# Antibody Fv design against a bacterial SET domain-containing protein

Target, a bacterial SET domain-containing protein: MFLVPTYVAQSAIHGLGVFAAAPIAEGTPIWRFEPAIDKVVPEAVVAALPEVPRRFFETYAYLSPDFPGGYVLNGDDARFLNHDDDPNTDNSGPVTLAARDIAAGEEITCDYLVCCIEERDGPLARRLEPAES

Starting Fv, with heavy and light chains each numbered sequentially: VH: EVQLVESGGGLVQPGRSLRLSCAASGFSIFYESMNWVRQAPGKGLEWVSGIERFSDISSYADSVQGRFTISRDNGKNSLYLQMNSLRAEDTALYFCAKLFDIKGELFFADVWGQGTMVTVSS VL: QSELTQPRSVSGSPGQSVTISCTGSSSDIGRGRSIHWYQQHPGKAPKLLISGNKRRQSGVPDRFSGSKSGNTASLTISGLQAEDEADYYCQSDKGGGGSVVFGTGTDVTVL

In silico complex, binder last:
């Protein structure tokens, strides 16, 4: 769930993106997982959906070691956050923070490889890890 | 083990057709972005085609658009490439690859097969 | 359409450092785009070496490092060893056609 004012517009990076509606100071909380609007959907449940909603999960949902129960789907505009290897956010903790001052109209980005990868020696292997007995 | 094994390569004449297969084990291809990458003798890697996870939506390199068709059979856990109207420039080693897909924005090939050779010659 | 340019070849003596460049358009390699690196020994399949510009895969020695600045990504091999003699490819994420783009490839020779 976004904690700051944002808007969605065309991105220079990829498709649609999320932009700051007002200036954001370094260290400001930007985003936090909120169970009231954000979901974790088991992989088997996603697989059983019709094709159109499965494509939606391909585009907007991700796997994360913080949420090992399935695909994380943001319930707000956070689903449009784009990847940047030099992002203006710090998503290494449970709350995503502004990594520097972000100007109004600047695209807000995060590093997907910090928050959004679940792996064991490779991204796929961790998703296939057997349950502990 | 996570593994990809290609088959169906061979020698064919120009204008003919060939179908490549890729058998996957250790994971379900339905959950993954599955792709074909080729390498002409002494040349570099060229992405050929991909099929999206969770769907049958496919994409193709300009050089093969309209001639090649990617498909999969989730029940057999196998990926296919139907190659029609083959040309000499399609001569290559064809690799099956699993590309890890993060929200349709990051794609990298973390699993590769060993390849199957296609030779198009008169 | 999209193309990632690498030097055709680089060479170094054992223990030296070599750097492989990968250059492309802003839409292929610019801000927000990630570059991935593959190693391919003769007669073998490619192997993922680095993802996300700089993230080494499991089992990849720390003498391999990656970086990106502007429209150029770099793979550096420090302390070059005979086993590093191979072809190296950069790769960008999806371009504007839904296609994946590989670099032209670089042959690394250990003298």
């Amino acid at each position: 769930m976004f904690l700051v004012p944002t808007y969605v517009a065309q991105s220079a990076i990829h498709g649609l993106g999320v932009f700051a509606a007002a200036p954001i100071a370094e260290g400001t909380p930007i985003w936090r997982f909120e169970p009231a609007i954000d979901k974790v959907v088991p992989e088997a449940v996603v697989a059983a959906l019709p094709e159109v909603p499965r494509r939606f999960f391909e585009t907007y949902a991700y796997l994360s070691p913080d949420f090992p129960g399935g695909y994380v789907l943001n319930g707000d505009d956070a689903r449009f956050l784009n990847h940047d290897d030099d992002p203006n956010t710090d998503n290494s903790g449970p709350v995503t923070l502004a990594a520097r001052d972000i100007a109004a109209g600047e695209e807000i980005t995060c590093d997907y490889l910090v928050c959004c990868i679940e792996e064991r020696d490779g991204p796929l292997a961790r998703r296939l890890e057997p349950a502990e007995s | 083990e996570v593994q990809l094994v290609e088959s169906g390569g061979g020698l064919v004449q120009p204008g003919r057709s060939l179908r490549l297969s890729c058998a996957a084990s250790g994971f379900s291809i339905f959950y993954e972005s599955m792709n074909w990458v080729r390498q002409a003798p002494g040349k570099g890697l060229e992405w050929v085609s991909g099929i999206e996870r969770f769907s049958d939506i496919s994409s193709y390199a300009d050089s093969v658009q309209g001639r090649f068709t990617i498909s999969r059979d989730n029940g057999k856990n196998s990926l296919y490439l139907q190659m029609n109207s083959l040309r000499a420039e399609d001569t290559a080693l064809y690799f099956c690859a699993k590309l890890f897909d993060i929200k349709g924005e990051l794609f990298f090939a973390d699993v590769w097969g060993q390849g199957t050779m296609v030779t198009v010659s008169s | 359409q999209s193309e990632l340019t690498q030097p055709r070849s680089v060479s170094g003596s054992p223990g030296q450092s070599v750097t492989i460049s990968c250059t492309g358009s802003s839409s292929d390699i610019g801000r927000g785009r990630s570059i991935h690196w593959y190693q391919q020994h003769p007669g073998k399949a490619p192997k993922l070496l680095i993802s996300g510009n700089k993230r080494r895969q499991s089992g990849v020695p720390d003498r391999f490092s990656g970086s990106k600045s502007g429209n150029t990504a770099s793979l550096t091999i420090s302390g070059l060893q005979a086993e590093d003699e191979a072809d190296y490819y950069c790769q960008s994420d999806k371009g504007g056609g839904g296609s994946v783009v590989f670099g032209t490839g670089t042959d690394v020779t250990v003298l």

All structures and binding outcomes here are computed predictions, not measurements.

Trial 1. Heavy F30W with heavy I102V is predicted to bind worse than the parent, here the starting design. Heavy W30 keeps the packing on target A47 and R54 and adds a hydrogen bond to the A47 backbone. Heavy V102 still meets target Y112 and C116, with a shorter side chain. Contacts with target E51 and L128 disappear, and neither change can be blamed alone.

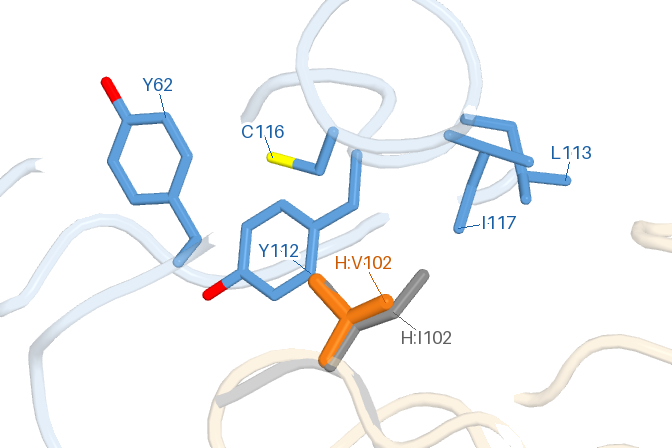
Heavy I102V near target Y112 and C116, with the old side chain gray, the new one orange and target residues blue. These views use one predicted model apiece and draw its polar contacts as dashes; some don't hold up in repeat predictions, and the text doesn't count them.

Trial 2. Carrying light G32H, the binder is expected to attach less firmly. The CDR-L1 glycine only grazes the target, whereas histidine rests against target I13 and D84 and hydrogen-bonds to the latter. The pose shifts and contacts with target D121 and L128 go, so making room for the ring may cost more than it returns.

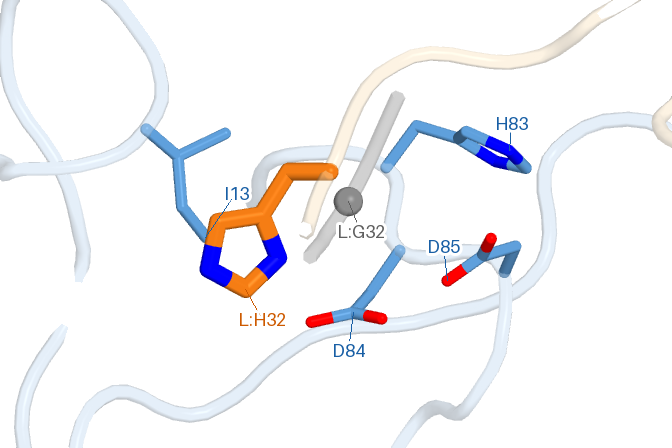
Light G32H beside target I13, H83, D84 and D85.

Trial 3. With heavy I102Y, the predicted binding falls far below the parent's. This CDR-H3 position keeps target Y112 and C116 and now reaches Y62, while nearby heavy F100 trades target I117 for E118. The site may suit a compact aliphatic side chain better than a large ring with a polar tip.

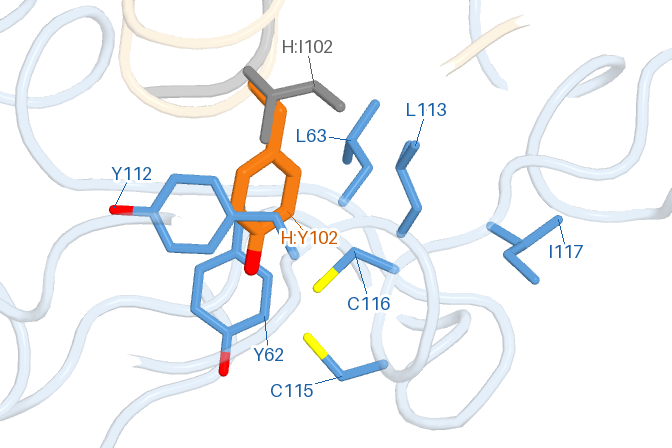
Heavy I102Y among target Y62, Y112, C116 and I117.

Trial 4. In short, heavy F54D gives worse predicted binding. The CDR-H2 phenylalanine lies against target V46, R54 and Y71, and its backbone hydrogen-bonds to target R54. Aspartate touches only target R55, and the shifted pose pulls heavy F30 off target A47 and R54. A small charged group seems a poor replacement on this largely nonpolar patch.

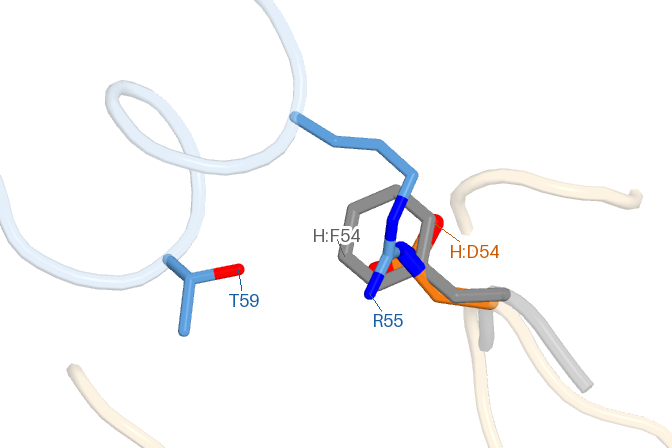
Heavy F54D near target R55 and T59, with the old binder laid onto the new pose.

Trial 5. For heavy F54R, the computed verdict is an impaired binder. Arginine forms a salt bridge with target E58 but leaves the patch that phenylalanine covers. The pose moves, and heavy F30 again loses its packing. Since both charges fare badly, the lost hydrophobic contact is the likelier cause.

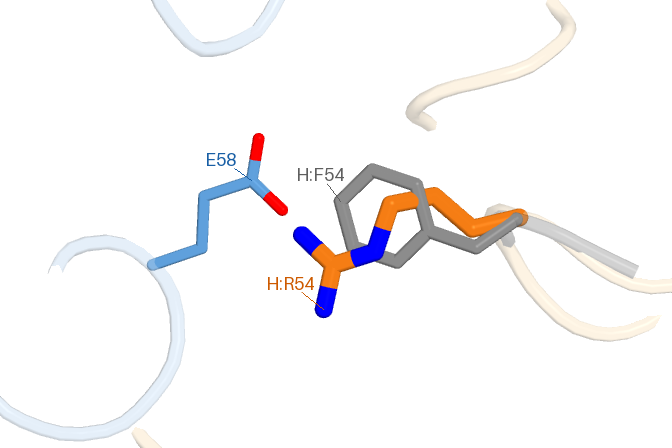
Heavy F54R near target E58, with the old binder laid onto the new pose.

Trial 6. The predicted effect of heavy I102V with light S34N is weaker binding. Valine retains target Y112 and C116, but the asparagine in CDR-L1 loses serine's hydrogen bond to target H83. That loss may matter, although the valine is shared with trial 1 and neither trial isolates it.

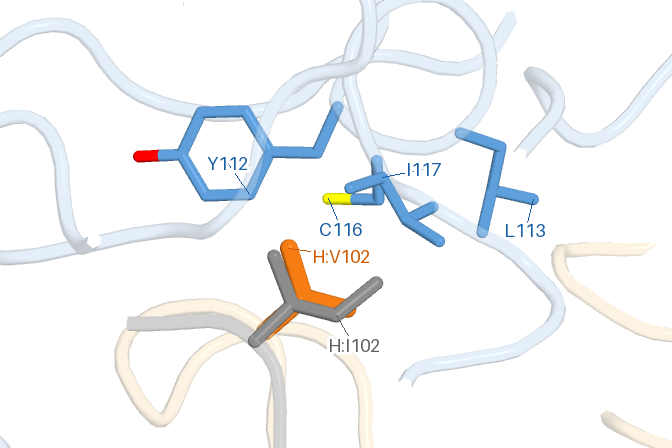
Heavy I102V beside target Y112, L113, C116 and I117.

Trial 7. Heavy F27Y is predicted to bind about as well as the parent. The CDR-H1 phenylalanine sits on target L124 and L128, while tyrosine merely brushes target L128 and P130. Giving up this leucine packing makes little difference, which suggests that it contributes little. The change is not kept.

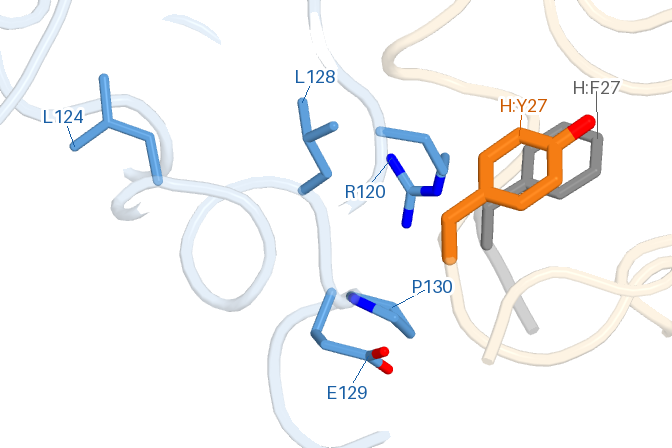
Heavy F27Y near target L124, L128 and P130.

Trial 8. Carrying heavy K103H, the binder is expected to hold the target less firmly. The CDR-H3 lysine lies among target Y60, Y62 and Y112 and hydrogen-bonds to the backbone of target R79. Histidine keeps the aromatic neighbours but bonds instead to target Y112 and the Y60 and A61 backbones, in a shifted pose. Lysine's reach and charge may be worth more than these new bonds.

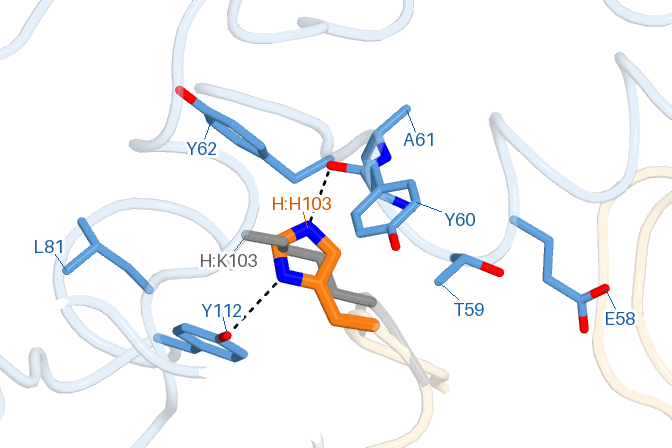
Heavy K103H among target Y60, A61, Y62 and Y112.

Trial 9. With heavy Y31W, the modelled binding ranks alongside the parent's. Tryptophan keeps this CDR-H1 position on target E43 and A47 and extends to Y71, while heavy F54 loses target V46. Gains and losses may cancel, and the parent remains the starting design.

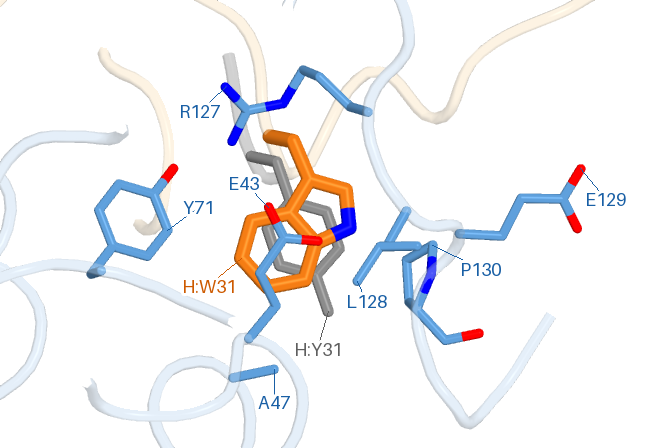
Heavy Y31W near target E43, A47 and Y71.

Trial 10. In brief, heavy K103F gives far worse predicted binding. The variant cannot be placed reliably on the target, so its contacts are unknown. Phenylalanine lacks the flexible chain and amine with which lysine reaches the target R79 backbone. Taken with the histidine result, this suggests that the tyrosine-lined site prefers lysine to a ring.

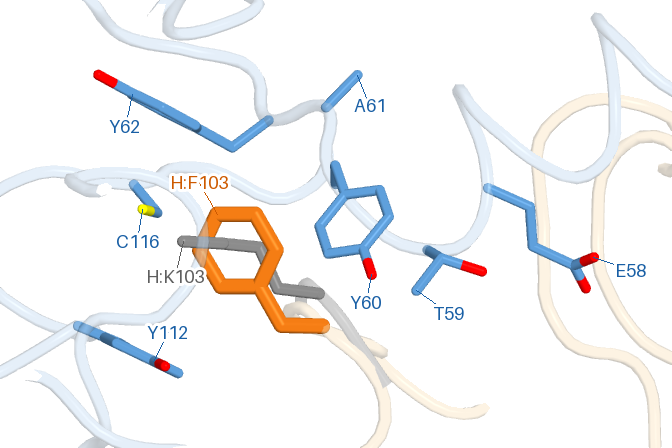
Heavy K103F with target Y60, Y62 and Y112.

Trial 11. For heavy E105R with light G96D, the computed verdict is an improved binder. In CDR-H3, arginine keeps glutamate's packing on target H14 and Y112, and replaces the hydrogen bond to Y112 with bonds to target H14 and N82. A positive charge may also suit the region around target D84 and D85. Light position 96, in CDR-L3, makes no consistent contact before or after, but the two effects are not separated. Both changes enter the parent.

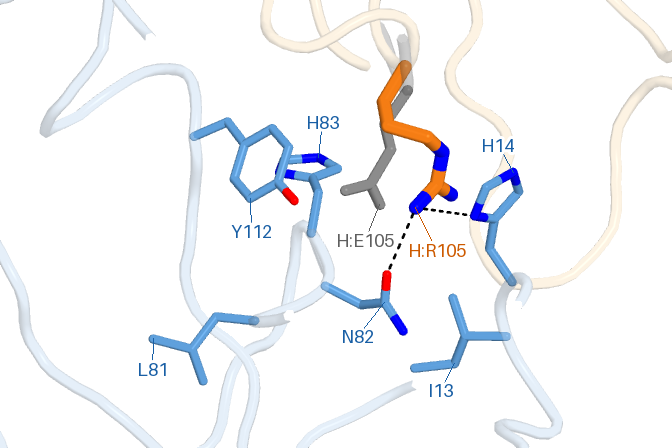
Heavy E105R among target H14, N82, H83 and Y112.

Trial 12. The expected effect of heavy F54Y with light G52W is weaker binding. Tyrosine leaves target V46, R54 and Y71 for R55 and E58, hydrogen-bonding to both. In CDR-L2, tryptophan covers target H83, L113 and I117, where glycine makes hardly any contact. The pose shifts, and heavy F30 and Y31 lose target A47. This resembles the earlier changes at heavy 54, though the bulky tryptophan could also be responsible.

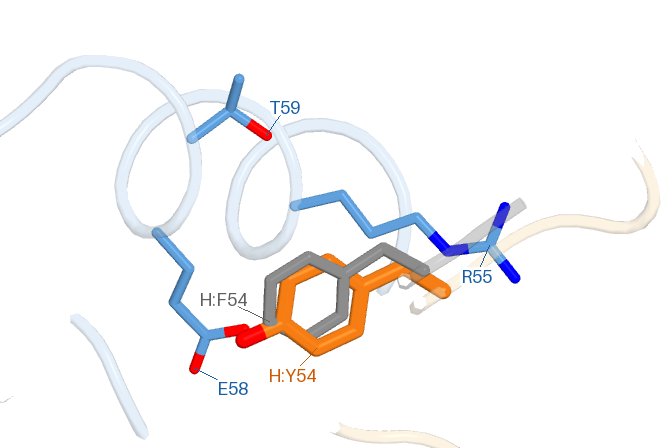
Heavy F54Y near target R55, E58 and T59, with the old binder laid onto the new pose.

Trial 13. Against the parent, heavy F54V is predicted to bind worse. Valine preserves the packing on target V46 and R54 and the backbone hydrogen bond, but does not reach target Y71. Hydrophobic character alone appears insufficient, and the side chain probably has to span the patch.

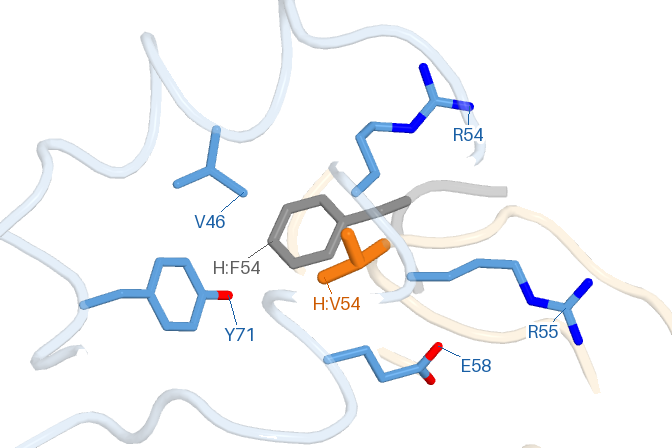
Heavy F54V beside target V46, R54 and Y71.

Trial 14. Carrying heavy Y31F, the binder is expected to attach more firmly. Without its hydroxyl, the ring stays on target E43 and A47 and also meets R120. The pose adjusts, bringing heavy F54 against target F57. The benefit may come from better seating of these neighbouring rings, which the larger tryptophan apparently does not offer. The change joins the parent.

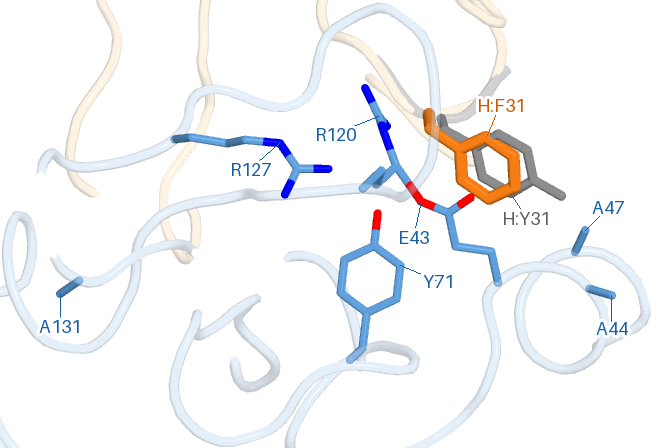
Heavy Y31F near target E43, A47 and R120.

Trial 15. With heavy R53V, the predicted binding ranks below the parent's. The CDR-H2 arginine lies along target E58, hydrogen-bonds to its backbone and forms a salt bridge with target E118. Valine keeps only the packing, and the salt bridge from heavy E32 to target R120 also goes. The missing polar links plausibly explain the drop.

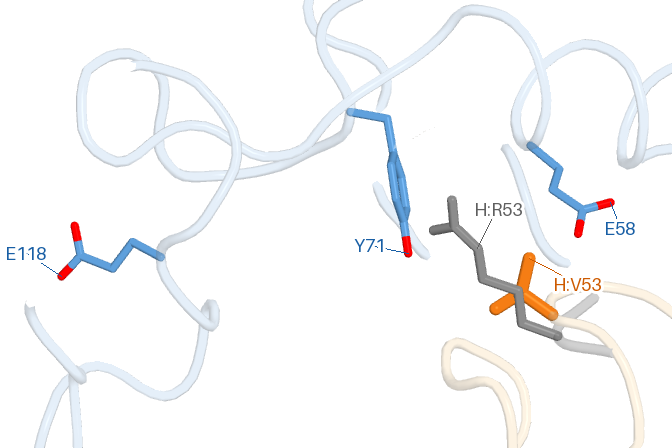
Heavy R53V near target E58, Y71 and E118.

Trial 16. In short, heavy E52T gives better predicted binding. The CDR-H2 glutamate puts a negative charge close to target E58, whereas the neutral threonine scarcely touches it. In the shifted pose, heavy S55 hydrogen-bonds to target E58, heavy F100 meets target L113, and heavy R105 bonds to the target H83 backbone. Relief of repulsion probably outweighs the losses, which include the contact of heavy F54 with target F57. The change joins the parent.

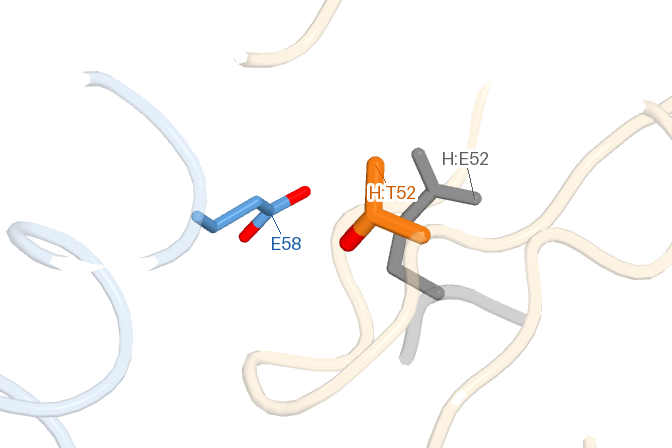
Heavy E52T beside target E58.

Trial 17. For heavy F107L, the computed verdict is an impaired binder. In the parent, this CDR-H3 ring sits against target H83, Y112 and L113. Leucine makes no lasting contact, the pose moves, and heavy G104 loses its backbone hydrogen bond with target E58. The ring's length and flat face seem necessary to fill this space, and phenylalanine stays.

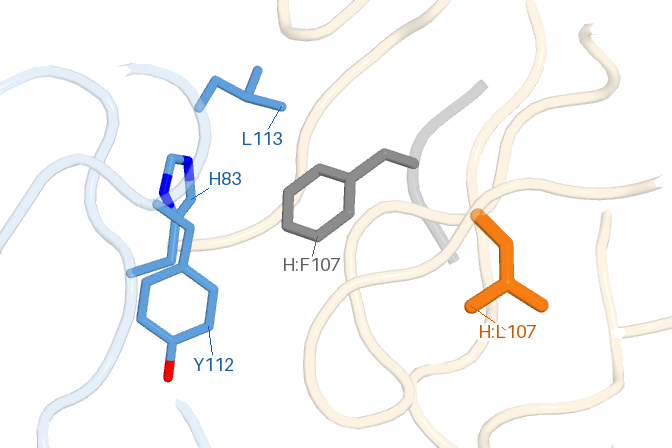
Heavy F107L near target H83, Y112 and L113.

The best design carries heavy Y31F, E52T and E105R with light G96D. It is predicted to bind far better than the start, and its interface is modelled with confidence.

Final sequence: VH: EVQLVESGGGLVQPGRSLRLSCAASGFSIFFESMNWVRQAPGKGLEWVSGITRFSDISSYADSVQGRFTISRDNGKNSLYLQMNSLRAEDTALYFCAKLFDIKGRLFFADVWGQGTMVTVSS VL: QSELTQPRSVSGSPGQSVTISCTGSSSDIGRGRSIHWYQQHPGKAPKLLISGNKRRQSGVPDRFSGSKSGNTASLTISGLQAEDEADYYCQSDKGDGGSVVFGTGTDVTVL

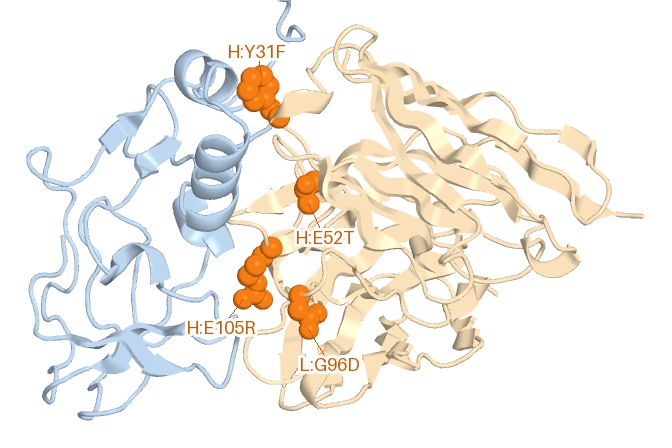
The whole final complex, with the target pale blue, the binder pale orange and side chains that differ from the start as orange spheres.

The predictions favor plain aromatic rings on the target surface formed by E43, V46, A47, R54 and Y71. Phenylalanine is the best residue tried at heavy 31 and heavy 54, with heavy F30 packing alongside. Near target E58, they favor arginine at heavy 53 and a neutral threonine over glutamate at heavy 52.

Around target Y112, CDR-H3 carries the interface. The favored set is a compact isoleucine at heavy 102, a lysine at heavy 103 that reaches the target R79 backbone, and a phenylalanine at heavy 107. Arginine at heavy 105 is supported only together with light G96D. Light R31 and K68 pair with target D84 and D85, though no trial tests them.

The predictions argue against an acid at heavy 52, a charged or smaller residue at heavy 54, rings at heavy 102 or 103, and added bulk at light 32. New local contacts often fail to improve predicted binding when established ones are displaced, whereas removing a repulsive charge can help even if its replacement touches almost nothing.